The target is a Colicin D immunity protein domain-containing protein from Hymenobacter.

Target sequence: MMEDASWTTRVVAAIKDVADTSFQQRAWLGAGPEMSSFVETYCTLYDDNNFDGFLAQPAWEETGLNDAVRQEMVRLDQLFQAYQEPGSDAEILVDPKWQEVTQQAQQVLRTISAEATTAG

Starting antibody Fv, heavy chain (HC) and light chain (LC), each numbered sequentially: VH: QVQLQQPGAELVRPGASVKLSCKASGYTLTRAAINWFKQRPDQGLEWIGRIILGNGETHYNQKFKDKAILTVDRSSSTAYMQLSSLTSEDSAVYYCTRALVLSFFVVRISYWGQGTSVTVSS VL: DVVMTQTPLSLPVSLGDQASISCRSSQTVLYMYGGYYLHWYLQKPGQSPKLLIYKASNRFSGVPDRFSGSGSGTDFTLKISRVEAEDLGVYFCSQSTQLSVTFGGGTKLEIK

Structure prediction before any mutation:
């Protein structure tokens, strides 16, 4: 679906996984059929979708995202790159510093959604 | 973006040791590891071992346990592999890679250095 | 160690041909919640390996859609729908479910 499309679509989908704490609670702890973890979530955004290269594009307008979204993605990148995970996914999910990362990811998605609609 | 810089070539004599460097640039998570691989002509890739950048923990292929020592200088983000008691069988290209580790295994290898060609010759 | 067996060892093609490479593992490469940790790499002459397909079927960033991976359990296939000159080189499959990462012996894709 979104993962089959443009670079922007794949990056936004990866950010949704960072933002979705309900999914993380199920998948990272093996409580449902989904297969994921903190390490997979990081790898999808940074390795698979080259988030650093995405943010460094010289022609940002080609992403289809405005400058406000870019600034919020840069802040997400700063928080995520500074994050020092504890030893287990269970510990990550209760870490207030991880919640700062997930909240910034949620903010990115809210701004994208507001940009796409005139009534927000 | 993660980039891995390796010297291009090393010429060494039999019986000597060599210390190969791998300078990582870009973001590094606690679970990130530098993996090392050996590739001789007409042979596949052999995993030598890995070192976790966050804490220096090492894991070795048993075949290379007495040949290779892996270290990391976290202040310069540089990993090292020392190869000892060199013979002609150690002549190969040695790659460093950056990969994320889930428990004890590598998730996938997205970033490869350009390799260091080691030639052991009198 | 998980043994990875690739076939064929050499695959001569004309440009524009479809190519298919098989990889078999000596045991399952399915791991817990992550899926199949079976990956495909291309090593062009004089270059380091580059990731093409990870976890059996996922194209890595920047890999053209003419590359596709499939399979399950112990049997996996890499397909190239229309071979281009830039696709020539040695293809490796790899598993990463164990402490040791192991590779297949490689398949050389070359011009007839």
């Amino acid at each position: 679906m979104m993962e089959d499309a443009s670079w922007t679509t794949r990056v936004v989908a990866a950010i949704k996984d960072v933002a979705d704490t309900s999914f993380q609670q199920r998948a990272w702890l093996g409580a449902g059929p989904e297969m994921s973890s903190f390490v997979e979530t990081y790898c999808t955004l940074y390795d698979d979708n080259n988030f650093d290269g995405f943010l460094a594009q010289p022609a940002w307008e080609e992403t289809g995202l405005n400058d406000a979204v870019r600034q919020e993605m840069v802040r997400l990148d700063q928080l995520f790159q500074a994050y020092q995970e504890p030893g287990s996914d269970a510990e990550i999910l209760v870490d207030p510093k991880w919640q700062e990362v997930t909240q910034q990811a949620q903010q990115v998605l809210r701004t994208i959604s507001a940009e796409a609609t005139t009534a927000g | 973006q993660v980039q891995l810089q390796q010297p291009g070539a090393e010429l060494v004599r039999p019986g000597a040791s060599v210390k190969l460097s791998c300078k990582a640039s870009g973001y590094t998570l606690t679970r990130a590891a530098i993996n090392w691989f050996k590739q001789r002509p007409d042979q596949g890739l052999e995993w030598i071992g890995r070192i976790i950048l966050g804490n220096g923990e090492t894991h070795y292929n048993q075949k290379f346990k007495d040949k290779a020592i892996l270290t990391v200088d976290r202040s310069s983000s540089t990993a090292y592999m020392q190869l000892s008691s060199l013979t002609s069988e150690d002549s190969a290209v040695y790659y460093c890679t950056r990969a994320l580790v889930l428990s004890f295994f590598v998730v996938r290898i997205s970033y490869w250095g350009q390799g260091t060609s080691v030639t052991v010759s009198s | 160690d998980v043994v990875m067996t690739q076939t064929p060892l050499s695959l001569p093609v004309s440009l524009g041909d479809q190519a298919s490479i098989s990889c078999r593992s000596s045991q399952t490469v399915l791991y817990m919640y992550g899926g199949y940790y079976l990956h495909w790499y291309l090593q062009k002459p004089g270059q380091s390996p580059k990731l093409l397909i990870y976890k059996a079927s996922n194209r890595f960033s920047g890999v053209p859609d003419r590359f596709s991976g499939s399979g399950s359990g112990t049997d996996f296939t890499l397909k190239i729908s229309r071979v281009e000159a830039e696709d020539l080189g040695v293809y490796f499959c790899s598993q990463s479910t164990q402490l040791s990462v192991t590779f297949g012996g490689g398949t050389k894709l070359e011009i007839k």

All structures and binding effects described here are computed predictions; none has been measured.

The first mutant carries HC Leu102Arg + LC Tyr37Trp + LC Tyr54Asn, and it is predicted to rank far lower than the template, which at this point is the starting design. In the template, HC Leu102, in CDR-H3, makes only marginal contact with target Ser37 and Val39. LC Tyr37, in CDR-L1, hydrogen-bonds to target Glu40, while LC Tyr54, a framework residue, hydrogen-bonds to target Asp48 and rests against it. The mutant's predicted pose is too uncertain to show what replaces these contacts. A charged arginine may sit poorly near nonpolar Val39, but the three substitutions are not separated. The template is unchanged.

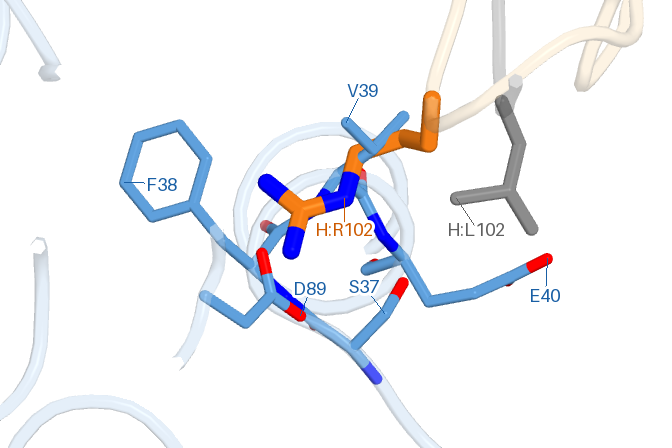
HC Leu102Arg, with the old side chain in gray, the new one in orange and target residues Ser37, Phe38, Val39, Glu40 and Asp89 in blue. Each close-up shows one of several predicted models, with close polar atoms joined by dashes; the discussion ignores those that don't recur across predictions.

The next mutant has a single substitution, HC Tyr111Asp, and its predicted rank is lower. Tyr111 lies in CDR-H3, where its side chain rests against target Asp47. With aspartate there, the model no longer gives a trustworthy interface, so the new contacts cannot be read. A likely reason is charge: the substitution sets one acidic side chain beside another, and like charges repel. Tyrosine stays in the template.

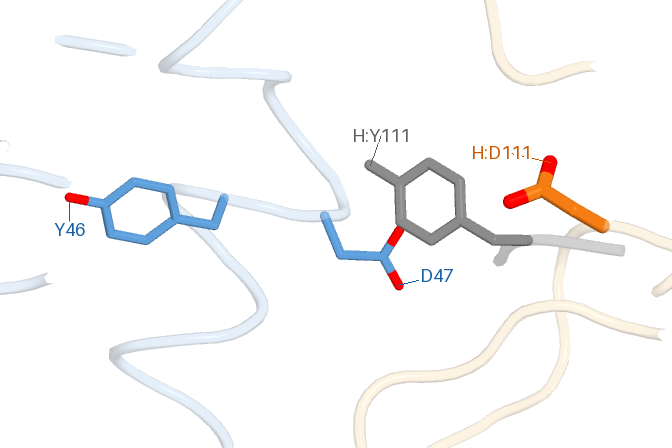
HC Tyr111Asp beside target residues Tyr46 and Asp47.

LC Lys55Asn comes next, and this mutant ranks about level with the template in the prediction. In CDR-L2, Lys55 forms a salt bridge with target Glu40; Asn55 replaces it with a hydrogen bond to the same residue. The pose also shifts. HC Arg31 gains a salt bridge with target Glu85, and HC Tyr111 gains a hydrogen bond to the backbone of target Asp47. In exchange, HC Gln1 loses its backbone hydrogen bond to target Asp52, and HC Thr30 loses both its backbone hydrogen bond to Glu85 and its packing there. These gains and losses may roughly cancel. The substitution is not carried forward.

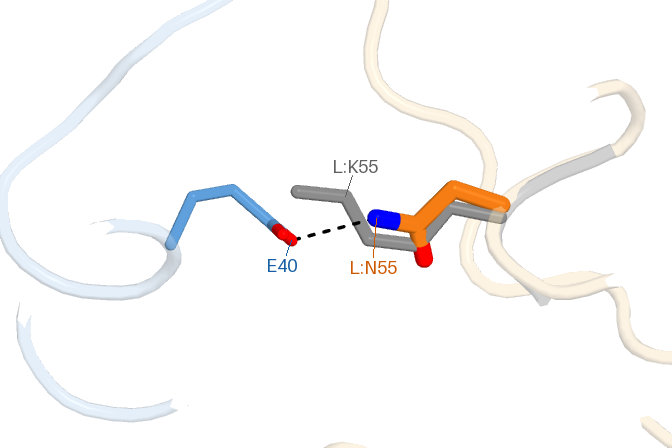
LC Lys55Asn facing target residue Glu40.

HC Arg31Phe + HC Val101Leu + LC Phe60Gln are then made together, and the mutant is predicted to rank higher. Arg31, in CDR-H1, lies against target Val39 and hydrogen-bonds to target Glu85 through its own backbone and to the backbone of target Gly87 through its side chain. Phe31 instead contacts target Phe38 and Glu85. In CDR-H3, position 101 only grazes target Val39 before and after. In CDR-L2, Phe60 sits against target Asp47 and Asp48; Gln60 keeps contact with Asp48 and adds a hydrogen bond to the backbone of Asp47. HC Thr30 loses its contacts with Glu85. Polar glutamine may suit this acidic patch better than phenylalanine, though the trial cannot credit any one substitution. All three enter the template.

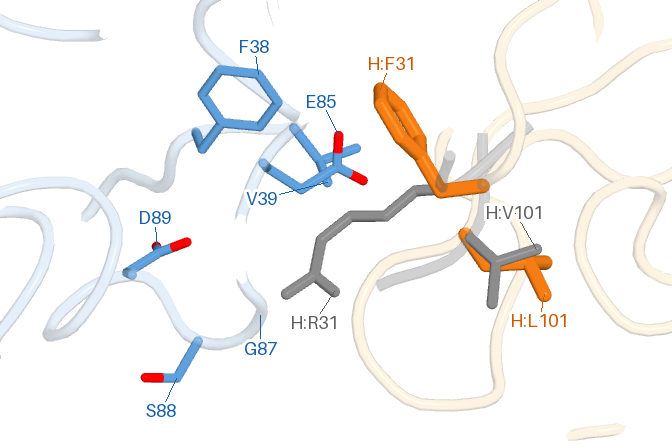
HC Arg31Phe and HC Val101Leu near target residues Phe38, Val39, Glu85, Gly87, Ser88 and Asp89.

Position 31 of the heavy chain changes again, this time alone, with HC Phe31Ser. This mutant also ranks higher by prediction, and serine joins the template. The contacts alone do not explain the result: phenylalanine touches target Phe38 and Glu85, whereas serine has only slight contact with Glu85. Perhaps a small polar side chain is simply more comfortable beside the acidic Glu85 than a large nonpolar ring. The result is a useful reminder that more contact does not always mean a better predicted rank.

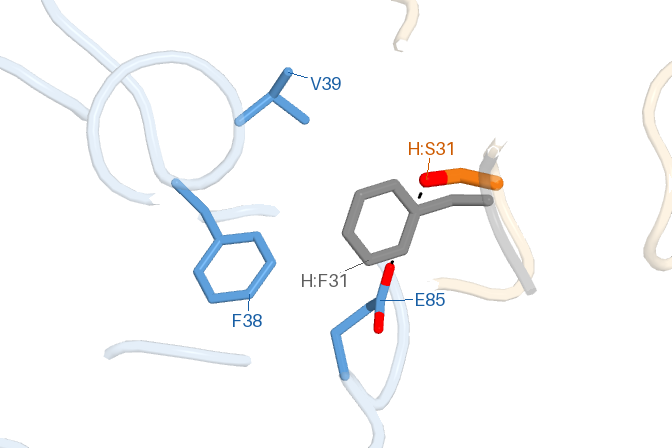
HC Phe31Ser near target residues Phe38, Val39 and Glu85.

HC Leu100Glu + LC Tyr54Phe give a mutant that is expected to rank far lower. Leu100, in CDR-H3, nestles among target Val39, Tyr42 and Cys43. LC Tyr54 still offers its hydrogen bond and packing to target Asp48; phenylalanine keeps the ring but has no hydroxyl with which to hydrogen-bond. The mutant's interface is not predicted reliably, so neither replacement can be followed to new contacts. Placing a charged glutamate in the largely nonpolar surroundings of Leu100 is a plausible cause, but the pair was tested only together. The template keeps both original residues.

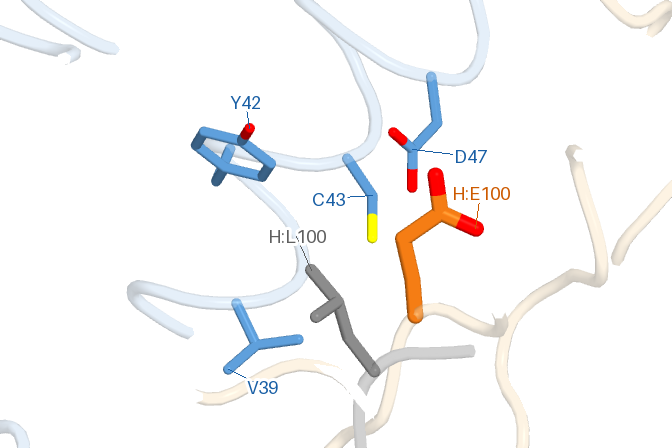
HC Leu100Glu near target residues Val39, Tyr42, Cys43 and Asp47.

With LC Tyr54Asn + LC Lys55Arg, the mutant has a higher predicted rank, and both substitutions are carried forward. Asn54 gives up the tyrosine's packing against target Asp48 but keeps a hydrogen bond to it. Arg55 preserves the lysine's salt bridge with target Glu40 and also packs against that residue. Elsewhere, HC Tyr111 gains a hydrogen bond to target Asp47, and the backbone of LC Arg59 gains one to target Arg10. Arginine probably suits position 55 because it retains the positive charge opposite Glu40. Tyr54Asn also appeared in the first mutant, so its presence there need not account for that poor result. Here too, the two effects remain unseparated.

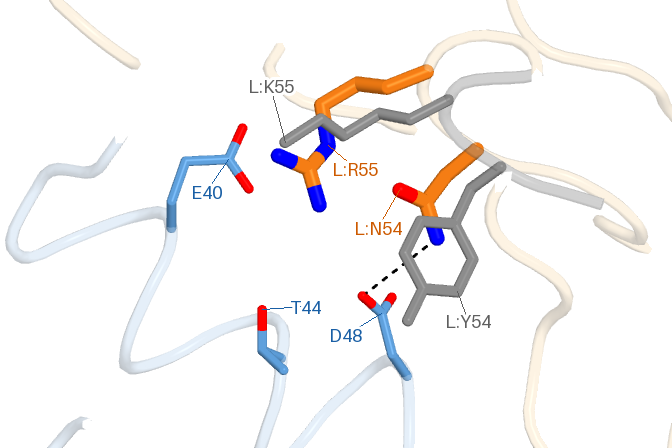
LC Tyr54Asn and LC Lys55Arg near target residues Glu40, Thr44 and Asp48.

The following mutant combines HC Val107Leu + LC Gly34Asp and is predicted to rank about the same as the template. Val107, in CDR-H3, packs against target Val39 and Cys43, and leucine does likewise, as might be expected when one nonpolar side chain replaces another. LC position 34, in CDR-L1, has no lasting target contact with either residue. Some contacts do disappear elsewhere: HC Tyr27 no longer packs against target Tyr42 and Gln81, and HC Tyr111 loses its hydrogen bond to Asp47. The template stays as it is.

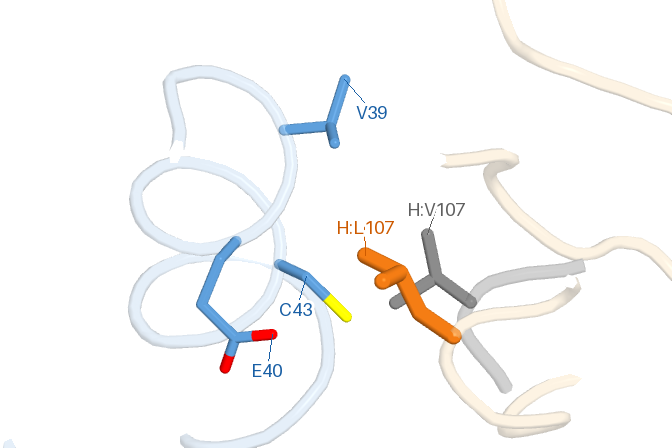
HC Val107Leu near target residues Val39, Glu40 and Cys43.

HC Tyr27Val + HC Leu100Trp come next, and the predicted rank falls far lower. In CDR-H1, Tyr27 packs against target Tyr42 and Gln81, while Val27 has no steady target contact. In CDR-H3, Trp100 retains only Tyr42 from leucine's set of Val39, Tyr42 and Cys43. The pose moves as well, costing HC Leu29 its packing against target Phe38 and Tyr42, and HC Tyr111 its hydrogen bond to Asp47. Tryptophan may be too large for the space that leucine fills, but the loss cannot be assigned to one substitution. Neither is kept.

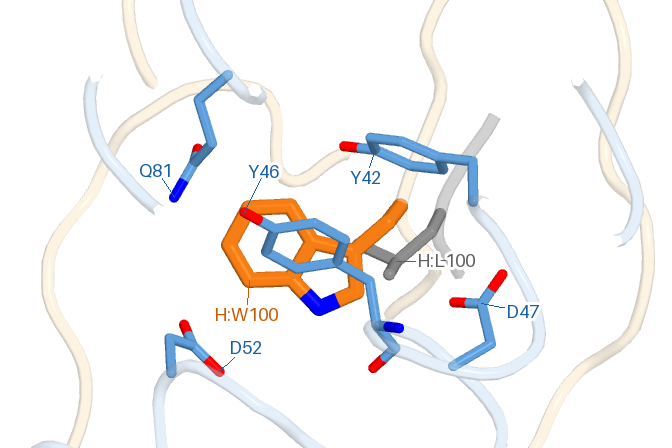
HC Leu100Trp near target residues Tyr42, Tyr46, Asp47, Asp52 and Gln81.

HC Leu29Gly + HC Ser110Asp produce another mutant with a far lower predicted rank. In the template, Leu29 of CDR-H1 lies against target Phe38 and Tyr42, and Ser110 of CDR-H3 lies against target Asp47. No dependable pose emerges for the mutant. Glycine has no side chain to replace leucine's nonpolar contacts, which may contribute, but the result belongs to the pair. The template again stands.

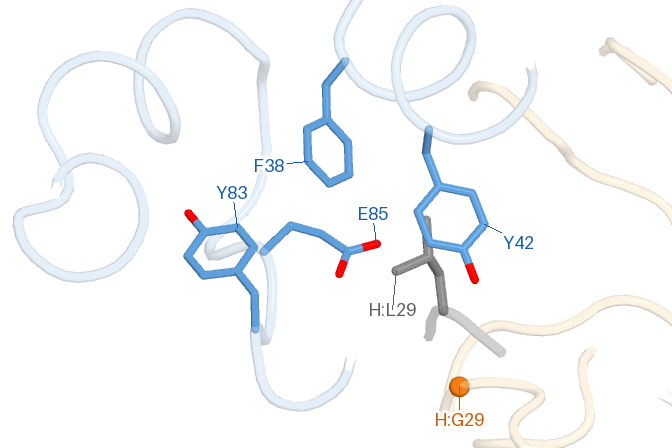
HC Leu29Gly near target residues Phe38, Tyr42, Tyr83 and Glu85.

HC Ser31Asp + HC Leu101Gly + HC Arg108Gly are tested as a trio, and the mutant is predicted to rank far lower. Ser31 and Leu101 have only slight contacts, with target Glu85 and Val39 respectively. Arg108, in CDR-H3, does much more, forming salt bridges with target Glu40 and Asp48. The mutant's pose is too uncertain to compare contacts directly. Losing the positive charge at position 108 is a reasonable suspect, though the trial does not isolate it. None of the three enters the template.

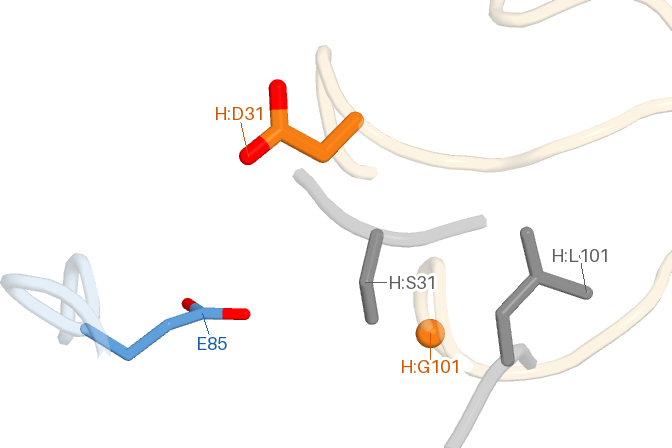
HC Ser31Asp and HC Leu101Gly near target residue Glu85.

In HC Val107Arg + HC Ser110Thr, both substitutions fall in CDR-H3, and the mutant's predicted rank is far lower. The local contacts do not reveal why. Arg107 still packs against target Val39 and Cys43, and Thr110 still packs against target Asp47 while gaining a hydrogen bond to its backbone. Yet the binder settles in a different pose. A charged arginine may be a poor match for valine's nonpolar setting, but this remains tentative because the substitutions came together. The template retains Val107 and Ser110.

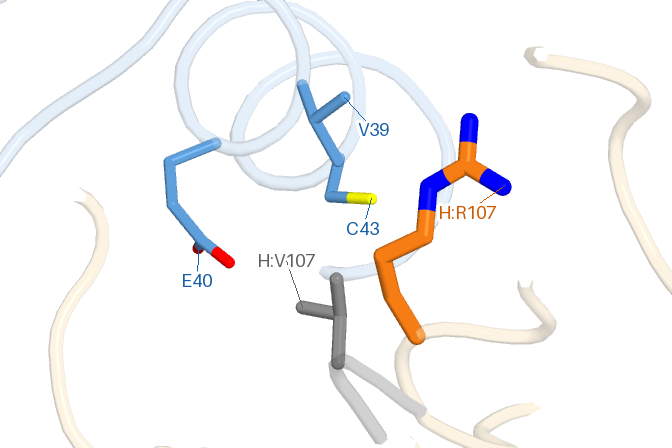
HC Val107Arg near target residues Val39, Glu40 and Cys43.

HC Arg98Leu + LC Arg59Tyr also yield a mutant predicted to rank far lower. Arg98, in CDR-H3, forms a salt bridge with target Asp47; Leu98 has no steady target contact. In CDR-L2, position 59 keeps its backbone hydrogen bond to target Arg10 despite the new side chain. HC Tyr27 loses its packing against target Gln81. The missing charge pair with Asp47 may explain much of the drop, although LC Arg59Tyr cannot be excluded. Both arginines remain in the template.

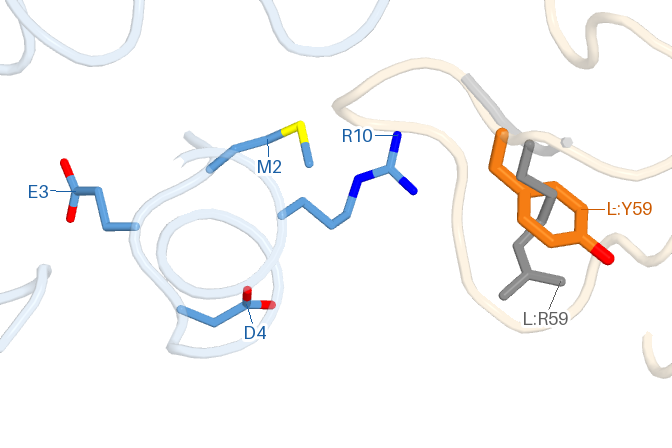
LC Arg59Tyr near target residues Met2, Glu3, Asp4 and Arg10.

HC Ala33Ser + HC Phe105Ile + LC Tyr33Gly form the next mutant, which ranks higher in the prediction. HC positions 33 and 105, in CDR-H1 and CDR-H3, have no steady target contact before or after. In CDR-L1, LC Tyr33 only skims target Glu34 and Met35, whereas Gly33 forms a backbone-to-backbone hydrogen bond with target Ser36. LC Ser61 also gains a side-chain hydrogen bond to the backbone of target Asp48. Glycine's small size may allow the closer backbone approach, but the trial does not single out its contribution. All three substitutions are carried forward.

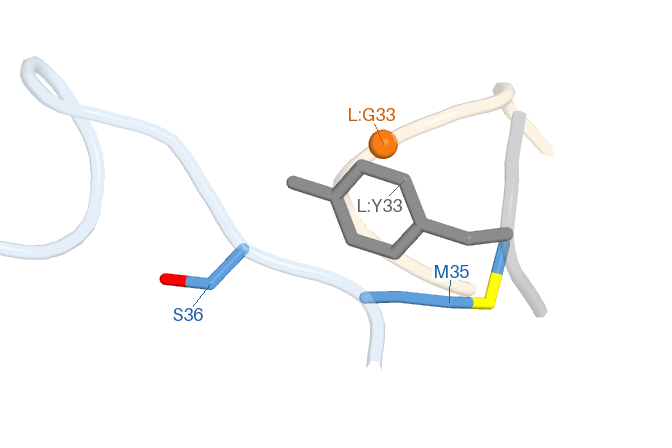
LC Tyr33Gly near target residues Met35 and Ser36.

That mutant is the overall best, predicted to rank far higher than the starting design. It carries HC Arg31Ser + HC Ala33Ser + HC Val101Leu + HC Phe105Ile + LC Tyr33Gly + LC Tyr54Asn + LC Lys55Arg + LC Phe60Gln.

Final design, HC and LC: VH: QVQLQQPGAELVRPGASVKLSCKASGYTLTSASINWFKQRPDQGLEWIGRIILGNGETHYNQKFKDKAILTVDRSSSTAYMQLSSLTSEDSAVYYCTRALLLSFIVVRISYWGQGTSVTVSS VL: DVVMTQTPLSLPVSLGDQASISCRSSQTVLYMGGGYYLHWYLQKPGQSPKLLINRASNRQSGVPDRFSGSGSGTDFTLKISRVEAEDLGVYFCSQSTQLSVTFGGGTKLEIK

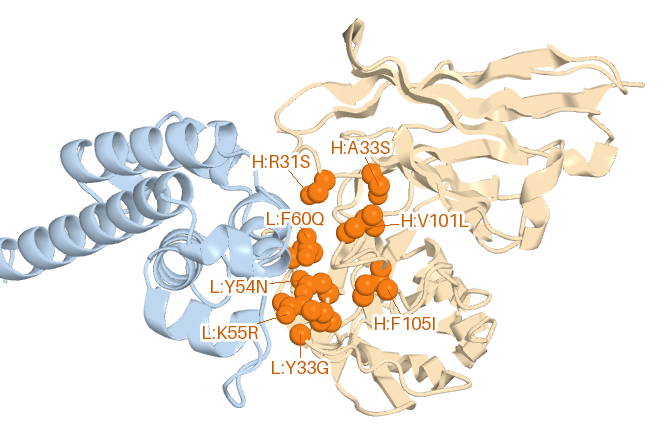
The whole final complex, with the target in pale blue, the binder in pale orange and the side chains that differ from the start as orange spheres.

What does this target want from a binder? The predictions favor positive charge opposite its acidic residues: HC Arg98 pairs with Asp47, HC Arg108 with Glu40 and Asp48, and LC Arg55 with Glu40. Asparagine at LC 55 ranks about the same as lysine, so a salt bridge there is useful rather than clearly essential. Polar partners complete this region, with LC Tyr37 hydrogen-bonding to Glu40 and LC Asn54 to Asp48. HC Tyr111 is best left as tyrosine, since aspartate alone lowers the predicted rank.

The nonpolar patch around Phe38, Val39, Tyr42 and Cys43 calls for side chains that fit. HC Leu29, Leu100 and Val107 serve it, with HC Tyr27 alongside. Leucine is tolerated at 107, while the combinations containing glutamate or tryptophan at 100, glycine at 29, or arginine at 107 all fare badly. Each included another substitution, so these are cautions rather than proofs.

At the edges, less can be more. Serine at HC 31 is predicted to be better than phenylalanine, and glycine at LC 33 and glutamine at LC 60 belong to combinations that improve the predicted rank. The predictions therefore favor keeping the arginines and the well-fitted nonpolar side chains, avoiding added acid near Asp47, and using small or polar residues at the rim.